# Fitting an antibody Fv around an exposed loop glutamate

A glutamate just past the end of a β-strand is the most distinctive residue of this site on the host attachment protein from a Hyphomicrobiaceae bacterium. The starting Fv surrounded it with heavy-chain side chains. All structures and effects on binding described here came from computational prediction, and none was measured.

Target: MKLGANMWIAVLDGAKGLVLVNEGTALEPRLVVRQSFSQDNPPTREQGSDRPGRMNDAVGRHKSSMEAPDLHQRAEDEFVSGIVGELEGAAAKGAFDKIVLVAPPVALGTIRKEIGRALQDKIVKEIAADYVKLPVSEIGKAVERALEG

Starting Fv: VH: EVQLQESGPSLVKPSQTLSLTCSVTGDTDTVYHWSWIRKFPGNKLEYMGYIAMSGTIKYHPSLKSRISITRDTSKNQYYLQLNSVTTEDTATYYCARMFKHYWGQGTSVTVSS VL: DIVLTQSPATLSVTPGDSVSLSCRASQSVDDDLHWYQQKSHESPRLLIKYAADLVSGIPSRFSGSGSGTDFTLSINSVETEDFGMYFCQQNFPLSWTFGGGTKLEIK

Folding the sequences together gives this model.
């Protein structure tokens, strides 16, 4: 399969995302950023309480880096779920016919839990990687290799 | 709901420039290729070219020296110019949004002296 | 350029018949082959995308098959509203082209 005209590529991790569209052809691709996403999500340690005496209960020992649900991971999951919701809406409206997802394994797990039928039917490849910080040209090359492969 | 409507002259003399306008109403929310296609007498279709949301343009190679596709996003209008027309350019001209399956109703253009 | 050759040029049938329309590409277009219908006094509409994917709202009597160079549009039990022109179209790799069309007409 080739990186065809109007194929979408969603590249994301828990903090940043890009949606790319091929506005060219399969032989002469032209990837353009359609949308970008970002959030400020400091590590959970920086968000934690400084009340050790309140943490007297031994039940929490195996949760040593957390005082409540992991706020950092919850923020990442909500960020990913928000992007999936936008992709699902675009898929249902017929904005694209084929999409490639590029995300780390944890984010792909979140995507699979949230995905609806409209988006699922249009995914042609999933790449378990964090490519958000790569130049667009390198993302394009990696996707082309994966589609051929 | 998206509506596409072509407008322009129905008669153009040979060697002149054909200029057509596509007016689009309704759709504001997705990336699309806005295309010009023509249907010749005898029912042959020819894809002329497109303009994408970012301004990326691609022309059919056989028309590259004569064609110009432009837009005015504030008016939601897309334009076709075809220079140095001959009688072989007589056709029905359509604008289309290919990936949402919307075509205009078409406008007939005759090139004749 | 990729040439799409449609056959037959004209197909005369009785309503209720099942038919197949052929499109052959001069070189492989993978699955990037699409089918349009144009009825009299109407604009073309997309029926099938990517060789076999039926467009939402198109009757299930239409189906597509093929890959590479040989493609078929099938109409199971033709209805009177199906008469008109049928075109195949490809987007691969550098330019978009249409086939010459097949006219489906009443016998």
């Amino acid at each position: 399969m080739k990186l065809g005209a109007n194929m979408w590529i969603a590249v994301l991790d828990g903090a940043k995302g890009l949606v790319l569209v091929n506005e060219g052809t399969a032989l002469e691709p032209r990837l353009v950023v359609r949308q970008s996403f970002s959030q400020d999500n400091p590590p959970t340690r920086e968000q934690g309480s400084d009340r050790p005496g309140r943490m007297n209960d031994a039940v929490g020992r195996h949760k040593s880096s957390m005082e409540a649900p992991d706020l950092h991971q919850r923020a990442e999951d909500e960020f990913v779920s928000g992007i999936v919701g936008e992709l699902e809406g675009a898929a249902a409206k017929g904005a694209f016919d084929k999409i490639v997802l590029v995300a780390p394994p944890v984010a792909l797990g979140t995507i699979r839990k949230e995905i609806g039928r409209a988006l699922q039917d249009k995914i042609v490849k999933e790449i378990a990687a964090d490519y958000v910080k790569l130049p667009v040209s390198e993302i394009g090359k990696a996707v082309e290799r994966a589609l051929e492969g | 709901e998206v509506q596409l409507q072509e407008s322009g002259p129905s008669l153009v003399k040979p060697s002149q420039t054909l200029s057509l306008t596509c007016s689009v109403t309704g759709d504001t929310d997705t990336v699309y290729h806005w295309s010009w296609i023509r249907k010749f007498p005898g029912n042959k279709l020819e894809y002329m070219g497109y303009i994408a949301m970012s301004g990326t343009i691609k022309y059919h190679p056989s028309l590259k020296s004569r064609i110009s596709i432009t837009r005015d996003t504030s008016k939601n209008q897309y334009y076709l110019q075809l220079n140095s027309v001959t009688t072989e350019d007589t056709a029905t001209y359509y604008c289309a949004r290919m990936f949402k399956h919307y075509w205009g109703q078409g406008t007939s253009v005759t090139v004749s002296s | 350029d990729i040439v799409l050759t449609q056959s037959p040029a004209t197909l005369s049938v009785t309503p209720g018949d099942s038919v197949s329309l052929s499109c052959r590409a001069s070189q492989s277009v993978d699955d990037d082959l699409h089918w349009y219908q144009q009825k009299s006094h109407e604009s073309p509409r997309l029926l099938i995308k990517y060789a076999a994917d039926l467009v939402s709202g198109i009757p299930s009597r239409f189906s597509g098959s093929g890959s590479g160079t040989d493609f078929t549009l099938s109409i199971n039990s033709v209805e009177t509203e199906d008469f008109g022109m049928y075109f195949c179209q490809q987007n691969f790799p550098l330019s978009w082209t249409f086939g010459g069309g097949t006219k489906l007409e009443i016998k």

Numbering runs sequentially along each chain. Binder residues carry VH or VL, and the rest belong to the target. That glutamate, E23, lay under CDR-H2, while CDR-H1 reached R34 and K93. VL covered D97, K98 and the loop around T25.

## Across the VH and VL faces

Trial 1 combined VH A52I with VL F92Y. The alanine had rested against E23, and the phenylalanine against K2 and A26. The predicted effect was strongly negative. No reliable pose emerged, so there were no new contacts to read. Isoleucine may have crowded E23, but the added tyrosine hydroxyl could also have been responsible.

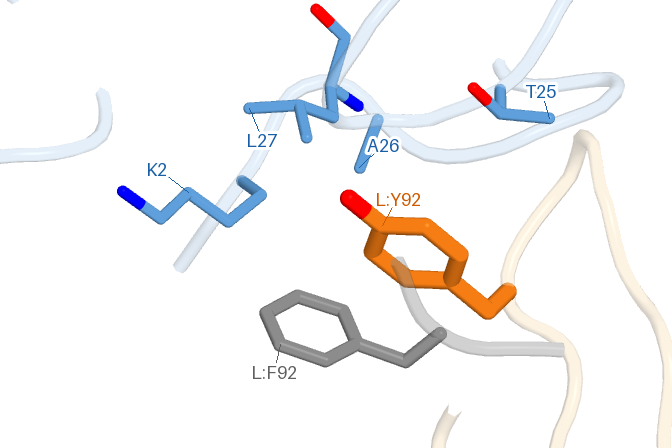
VL F92Y is overlaid on the earlier pose near K2, T25, A26 and L27, with the old side chain gray, the new one orange and target residues blue. These views use one predicted model apiece and draw its polar contacts as dashes; the discussion ignores those that don't recur across predictions.

In trial 2, VH V31S changed a valine lying against V21 and R34, and VH F99N changed a CDR-H3 ring that covered N6. This variant scored far below the start and could not be placed with confidence. Both substitutions removed nonpolar surface, a plausible cost that could not be divided between them.

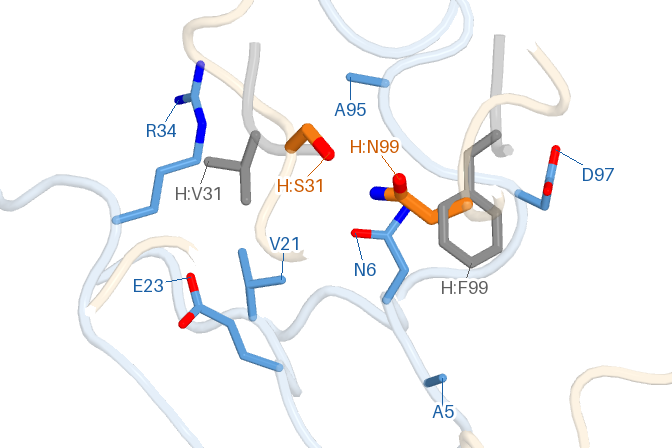
VH V31S and VH F99N are overlaid on the earlier pose beside N6, V21, R34 and A95.

Trial 3 paired VH H33R, at a histidine touching N6 and E23, with VL D31Y, at an aspartate salt-bridged to K98. The predicted effect was large and negative, and the binding geometry was left uncertain. Tyrosine cannot supply the charge that paired with K98, although the arginine may have contributed too.

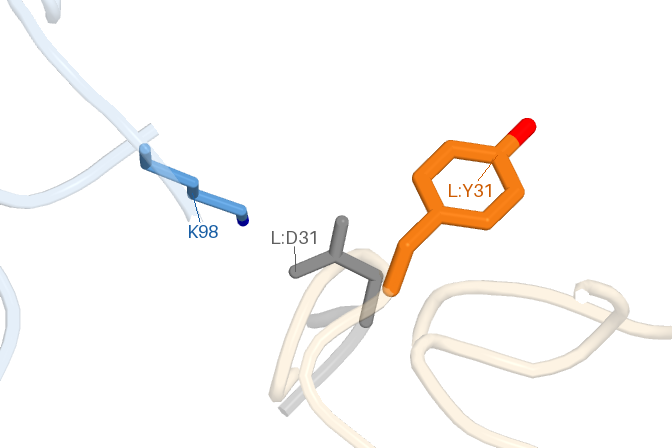
VL D31Y is overlaid on the earlier pose next to K98.

## The CDR3 loops and the R34 edge

VH M98F and VL P93S made up trial 4. The methionine had no persistent target contact, while the proline lay against L27 and hydrogen-bonded to T25 through its backbone. The pair scored far above the start and became the running best.

VH F98 made no steady contact either, and VL S93 only grazed T25 and L27. Nearby, however, VL F92 gained backbone hydrogen bonds to both, and VH M53 settled against R34, though VH K58 lost its salt bridge to E28. Removing proline may have let CDR-L3 realign, or the phenylalanine may have supported CDR-H3 from within.

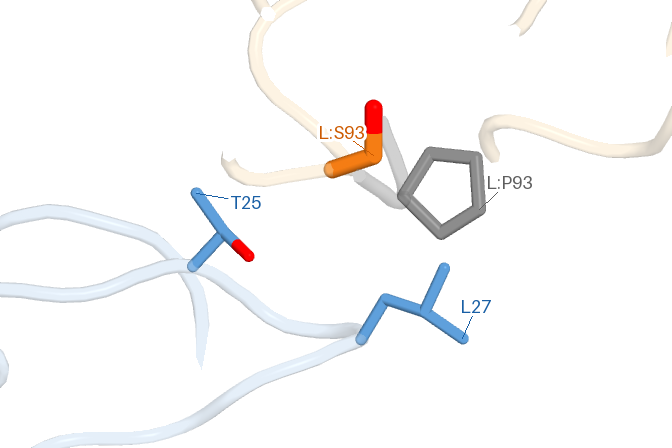
VL P93S is shown with T25 and L27.

Trial 5 introduced VH T30D and VH M53P. Both old residues met R34, the threonine by a hydrogen bond and the methionine by packing. The predicted effect was positive, and both were carried forward. VH D30 formed a salt bridge and a backbone hydrogen bond with R34, while VH P53 merely brushed E23. A carboxylate suits arginine's positively charged guanidinium group, though proline might also have helped by stiffening CDR-H2.

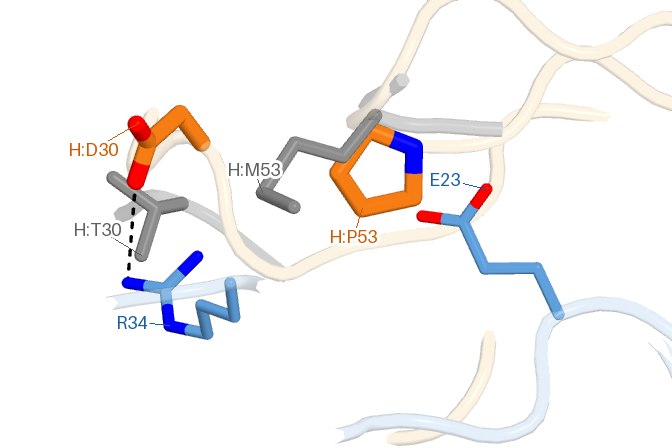
VH T30D and VH M53P are shown with E23 and R34.

## Around the loop from E23 to L27

Trial 6 tested VL D32I and VL S93H. The aspartate had lightly touched G4 and A26, and the serine T25 and L27. The result scored below the running best. Histidine packed against L27, but isoleucine stayed peripheral, and hydrogen bonds disappeared from VL F92 to T25, VL Y50 to D97 and VH K100 to K93. Such scattered losses suggested a small shift of the whole Fv.

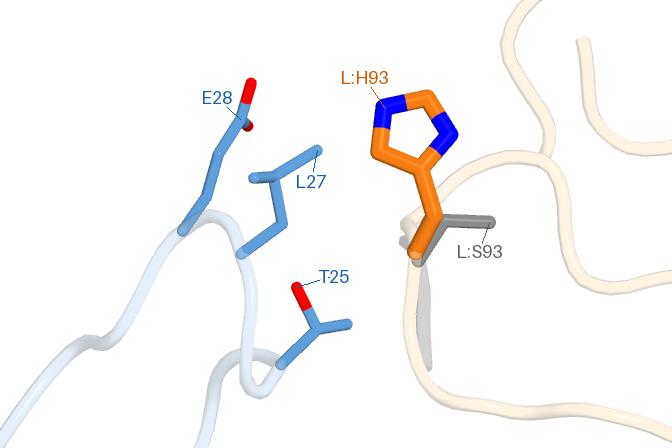
VL S93H is shown with T25, L27 and E28.

For trial 7, VH Y50P replaced a tyrosine hydrogen-bonded to the E23 backbone, and VL N91Q lengthened a residue at the fringe of A5 and T25. The pair had a negative predicted effect. Glutamine remained marginal, proline lost touch with the target, and VH T56 also lost its hydrogen bond to E23. Weakening the polar network around E23 was the likeliest cause.

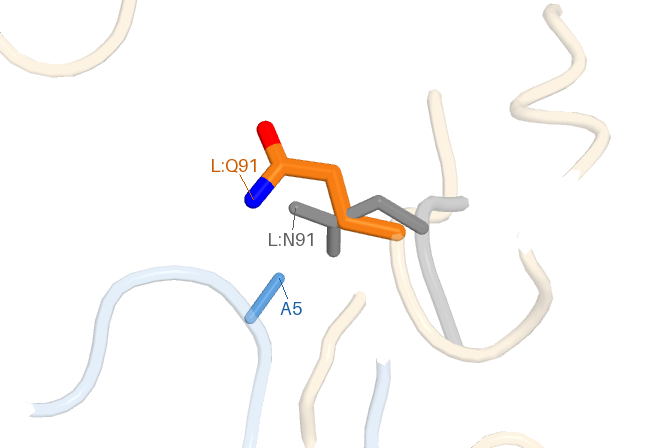
VL N91Q is shown beside A5.

In trial 8, VH P53V altered the proline that skimmed E23, and VL Q27F altered a glutamine without lasting target contact. This design came in below the running best. Both positions kept their minimal involvement, and VL L94 even gained a backbone hydrogen bond to E28. The contacts did not explain the decline.

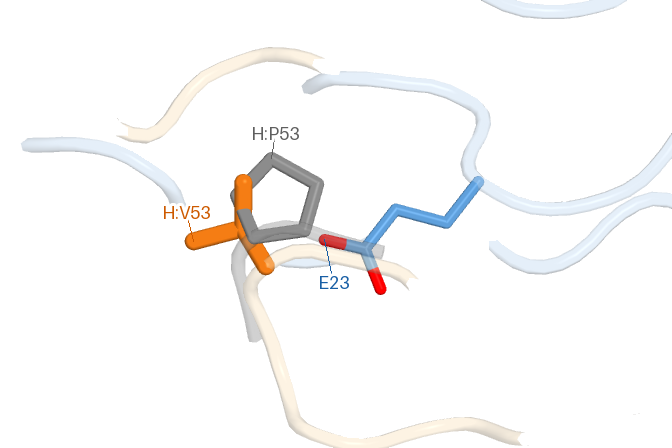
VH P53V is shown beside E23.

## The K93 to K98 stretch and the N-terminus

Trial 9 brought VH Y32R, where tyrosine had grazed K93 and G94, together with VL D30Q, where aspartate had packed on K2. The predicted effect was negative. Glutamine added a hydrogen bond to the K2 backbone, but arginine made only glancing contact with N6, A95 and F96, and VH V31 slipped off R34. Both substitutions made the binder more positive near basic target residues, which may have been unfavorable.

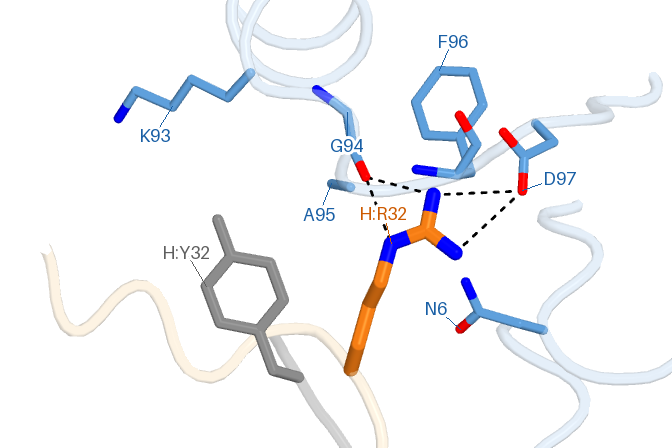
VH Y32R is shown with N6 and the stretch from K93 to D97.

Trial 10 made VL D32W, at the light contact with G4 and A26, and VL Y50R. That tyrosine had packed along D97 and K98 and hydrogen-bonded to D97. The variant scored far below the running best, with no dependable pose. Tryptophan may have been too bulky, and arginine would have replaced a flat ring with a positive charge beside K98.

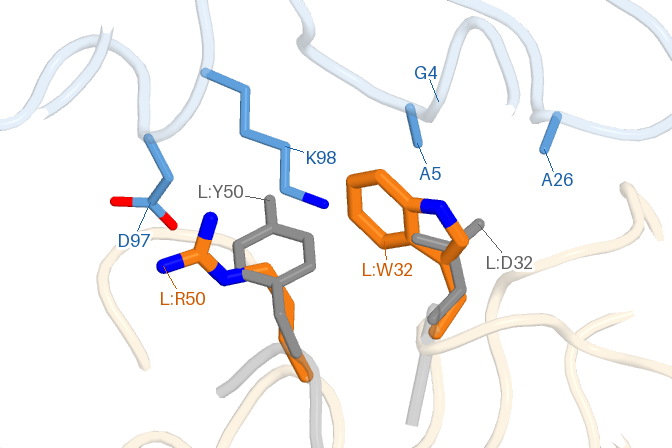
VL Y50R and VL D32W are shown with G4, A5, A26, D97 and K98.

The same tyrosine changed in trial 11, as VL Y50M, alongside VH A52V at the alanine against E23. A large negative effect was predicted. Methionine kept contact with K98 but lost D97. Valine still touched E23, yet VH Y50 and VH T56 both lost their hydrogen bonds to it, and VH T56 left R30. Together with trial 1, this suggested that branched side chains at VH 52 disturb the E23 network, although neither was tested alone.

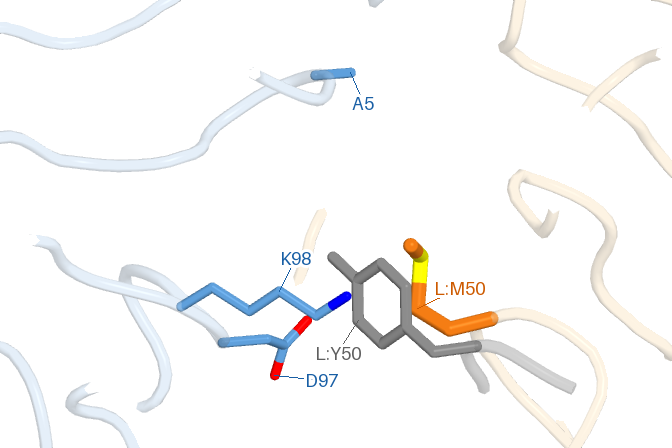
VL Y50M is shown with A5, D97 and K98.

## CDR-L3 and CDR-H1

Trial 12 combined VL F92K and VL S93I. The phenylalanine had packed on A26 and L27, with backbone hydrogen bonds to T25 and L27, while the serine only skimmed that loop. The design fell far below the running best in the prediction. Isoleucine reached L27, but lysine retained just a faint contact with A26. A flexible, charged chain was probably a poor replacement for a ring on this nonpolar patch.

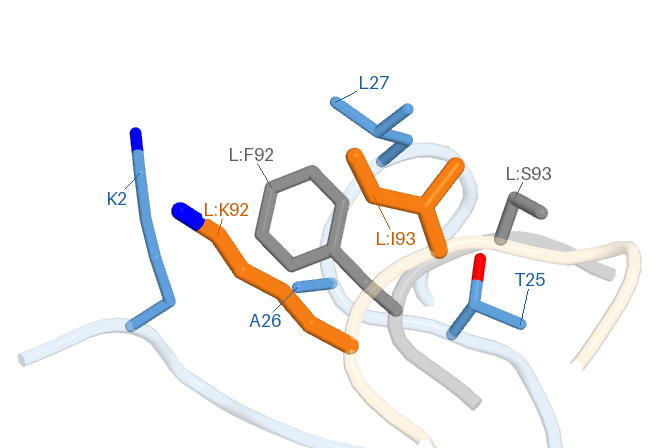
VL F92K and VL S93I are shown with K2, T25, A26 and L27.

In trial 13, VH V31D replaced the valine against R34 and A95, and VL S93N replaced the serine near T25 and L27. The predicted effect was roughly neutral, so the running best stayed. Aspartate formed salt bridges with R34 and K93, and asparagine packed on L27, while VL Y50 lost its hydrogen bond to D97. The cost of stripping water from the carboxylate may have offset the new charge pairs.

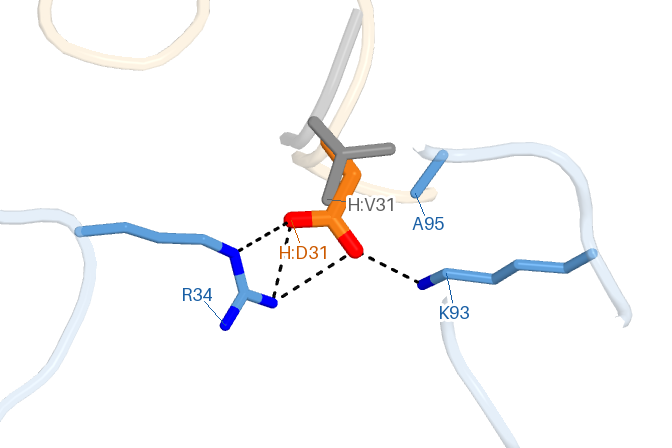
VH V31D is shown with R34, K93 and A95.

## The surface between N6 and E23

Trial 14 joined VH H33W to VL S95P. The histidine by now made only slight contact with N6 and E23, and the serine had no steady target partner. This variant scored above the running best and replaced it.

Tryptophan spread across A5, N6, N22 and E23 and hydrogen-bonded to N6. Its broad indole ring apparently filled space that histidine had left open. VL P95 stayed off the target but may have reshaped CDR-L3, where VL F92 lost its backbone bonds to T25 and L27 and VL S93 packed on L27.

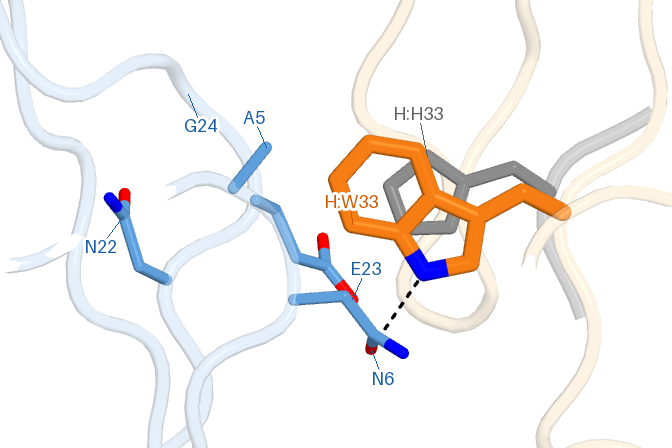
VH H33W is shown with A5, N6, N22, E23 and G24.

Trial 15 exchanged that broadly packed tryptophan through VH W33R and added VL D30N, at an aspartate brushing M1 and K2. The predicted effect was negative. Arginine hydrogen-bonded to the backbones of N22 and E23 but gave up A5 and N6, and VH K100 lost its hold on K93. Asparagine only grazed K2. The new polar bonds seemingly could not replace the ring's coverage.

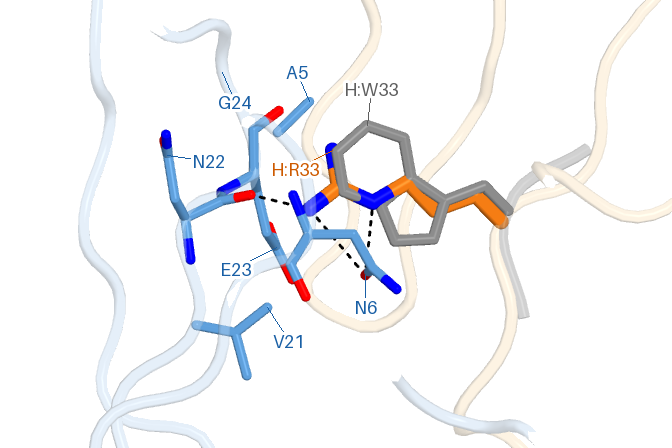
VH W33R is shown with A5, N6 and the stretch from V21 to G24.

Trial 16 applied VH Y32S, to a tyrosine now hydrogen-bonded to the K93 backbone, and VH W33V, to the tryptophan spanning N6 and E23. The pair scored below the running best. Neither smaller residue kept steady target contact, VH D30 lost its backbone bond to R34, and VH K100 again left K93. Both side chains were probably too short to bridge the gap.

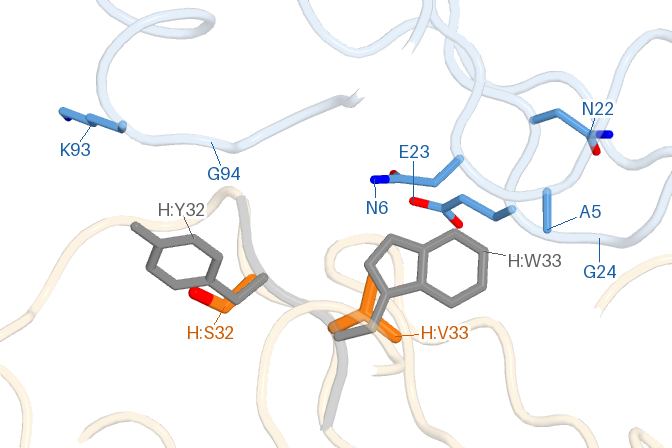
VH W33V and VH Y32S are shown with A5, N6, N22, E23, K93 and G94.

## What the target asks of a binder

The best design overall came from trial 14. It carried VH T30D, H33W, M53P and M98F, plus VL P93S and S95P, and scored far above the start with a confidently predicted interface.

Final Fv: VH: EVQLQESGPSLVKPSQTLSLTCSVTGDTDDVYWWSWIRKFPGNKLEYMGYIAPSGTIKYHPSLKSRISITRDTSKNQYYLQLNSVTTEDTATYYCARFFKHYWGQGTSVTVSS VL: DIVLTQSPATLSVTPGDSVSLSCRASQSVDDDLHWYQQKSHESPRLLIKYAADLVSGIPSRFSGSGSGTDFTLSINSVETEDFGMYFCQQNFSLPWTFGGGTKLEIK

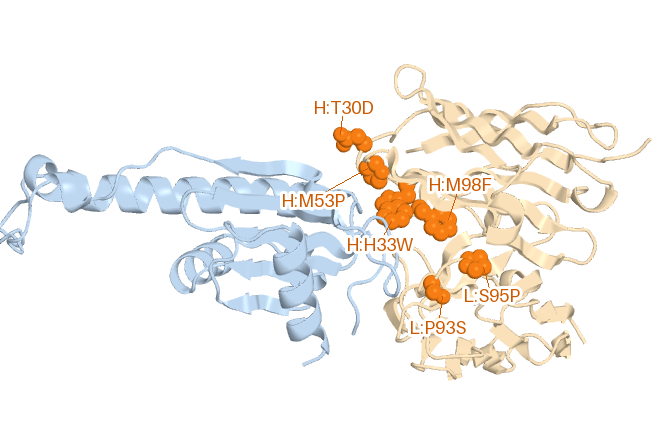
The whole final complex is shown with the target pale blue, the binder pale orange and side chains that differ from the start as orange spheres.

Because substitutions came in pairs, individual preferences remained inferences. The predictions favored surrounding E23 with hydroxyl groups from VH Y50, S54 and T56, with a small alanine at VH 52. They favored a broad aromatic at VH 33 over A5 and N6, with VH F99 alongside, and tyrosine at VH 32 reaching the K93 backbone.

The best model also matched the site's charges: VH D29 met K93, VH D30 met R34, VL D31 met K98 and VL K49 met D97. Rings suited the VL face, with VL Y50 along D97 and K98 and VL F92 over A26 and L27.

The predictions argued against enlarging VH 52 or VL 32, replacing the contacting aromatics, or placing arginine at VH 32, VH 33 or VL 50. Extra salt bridges from VH 31 came with no net predicted gain, and new contacts generally failed to pay off when established ones were lost.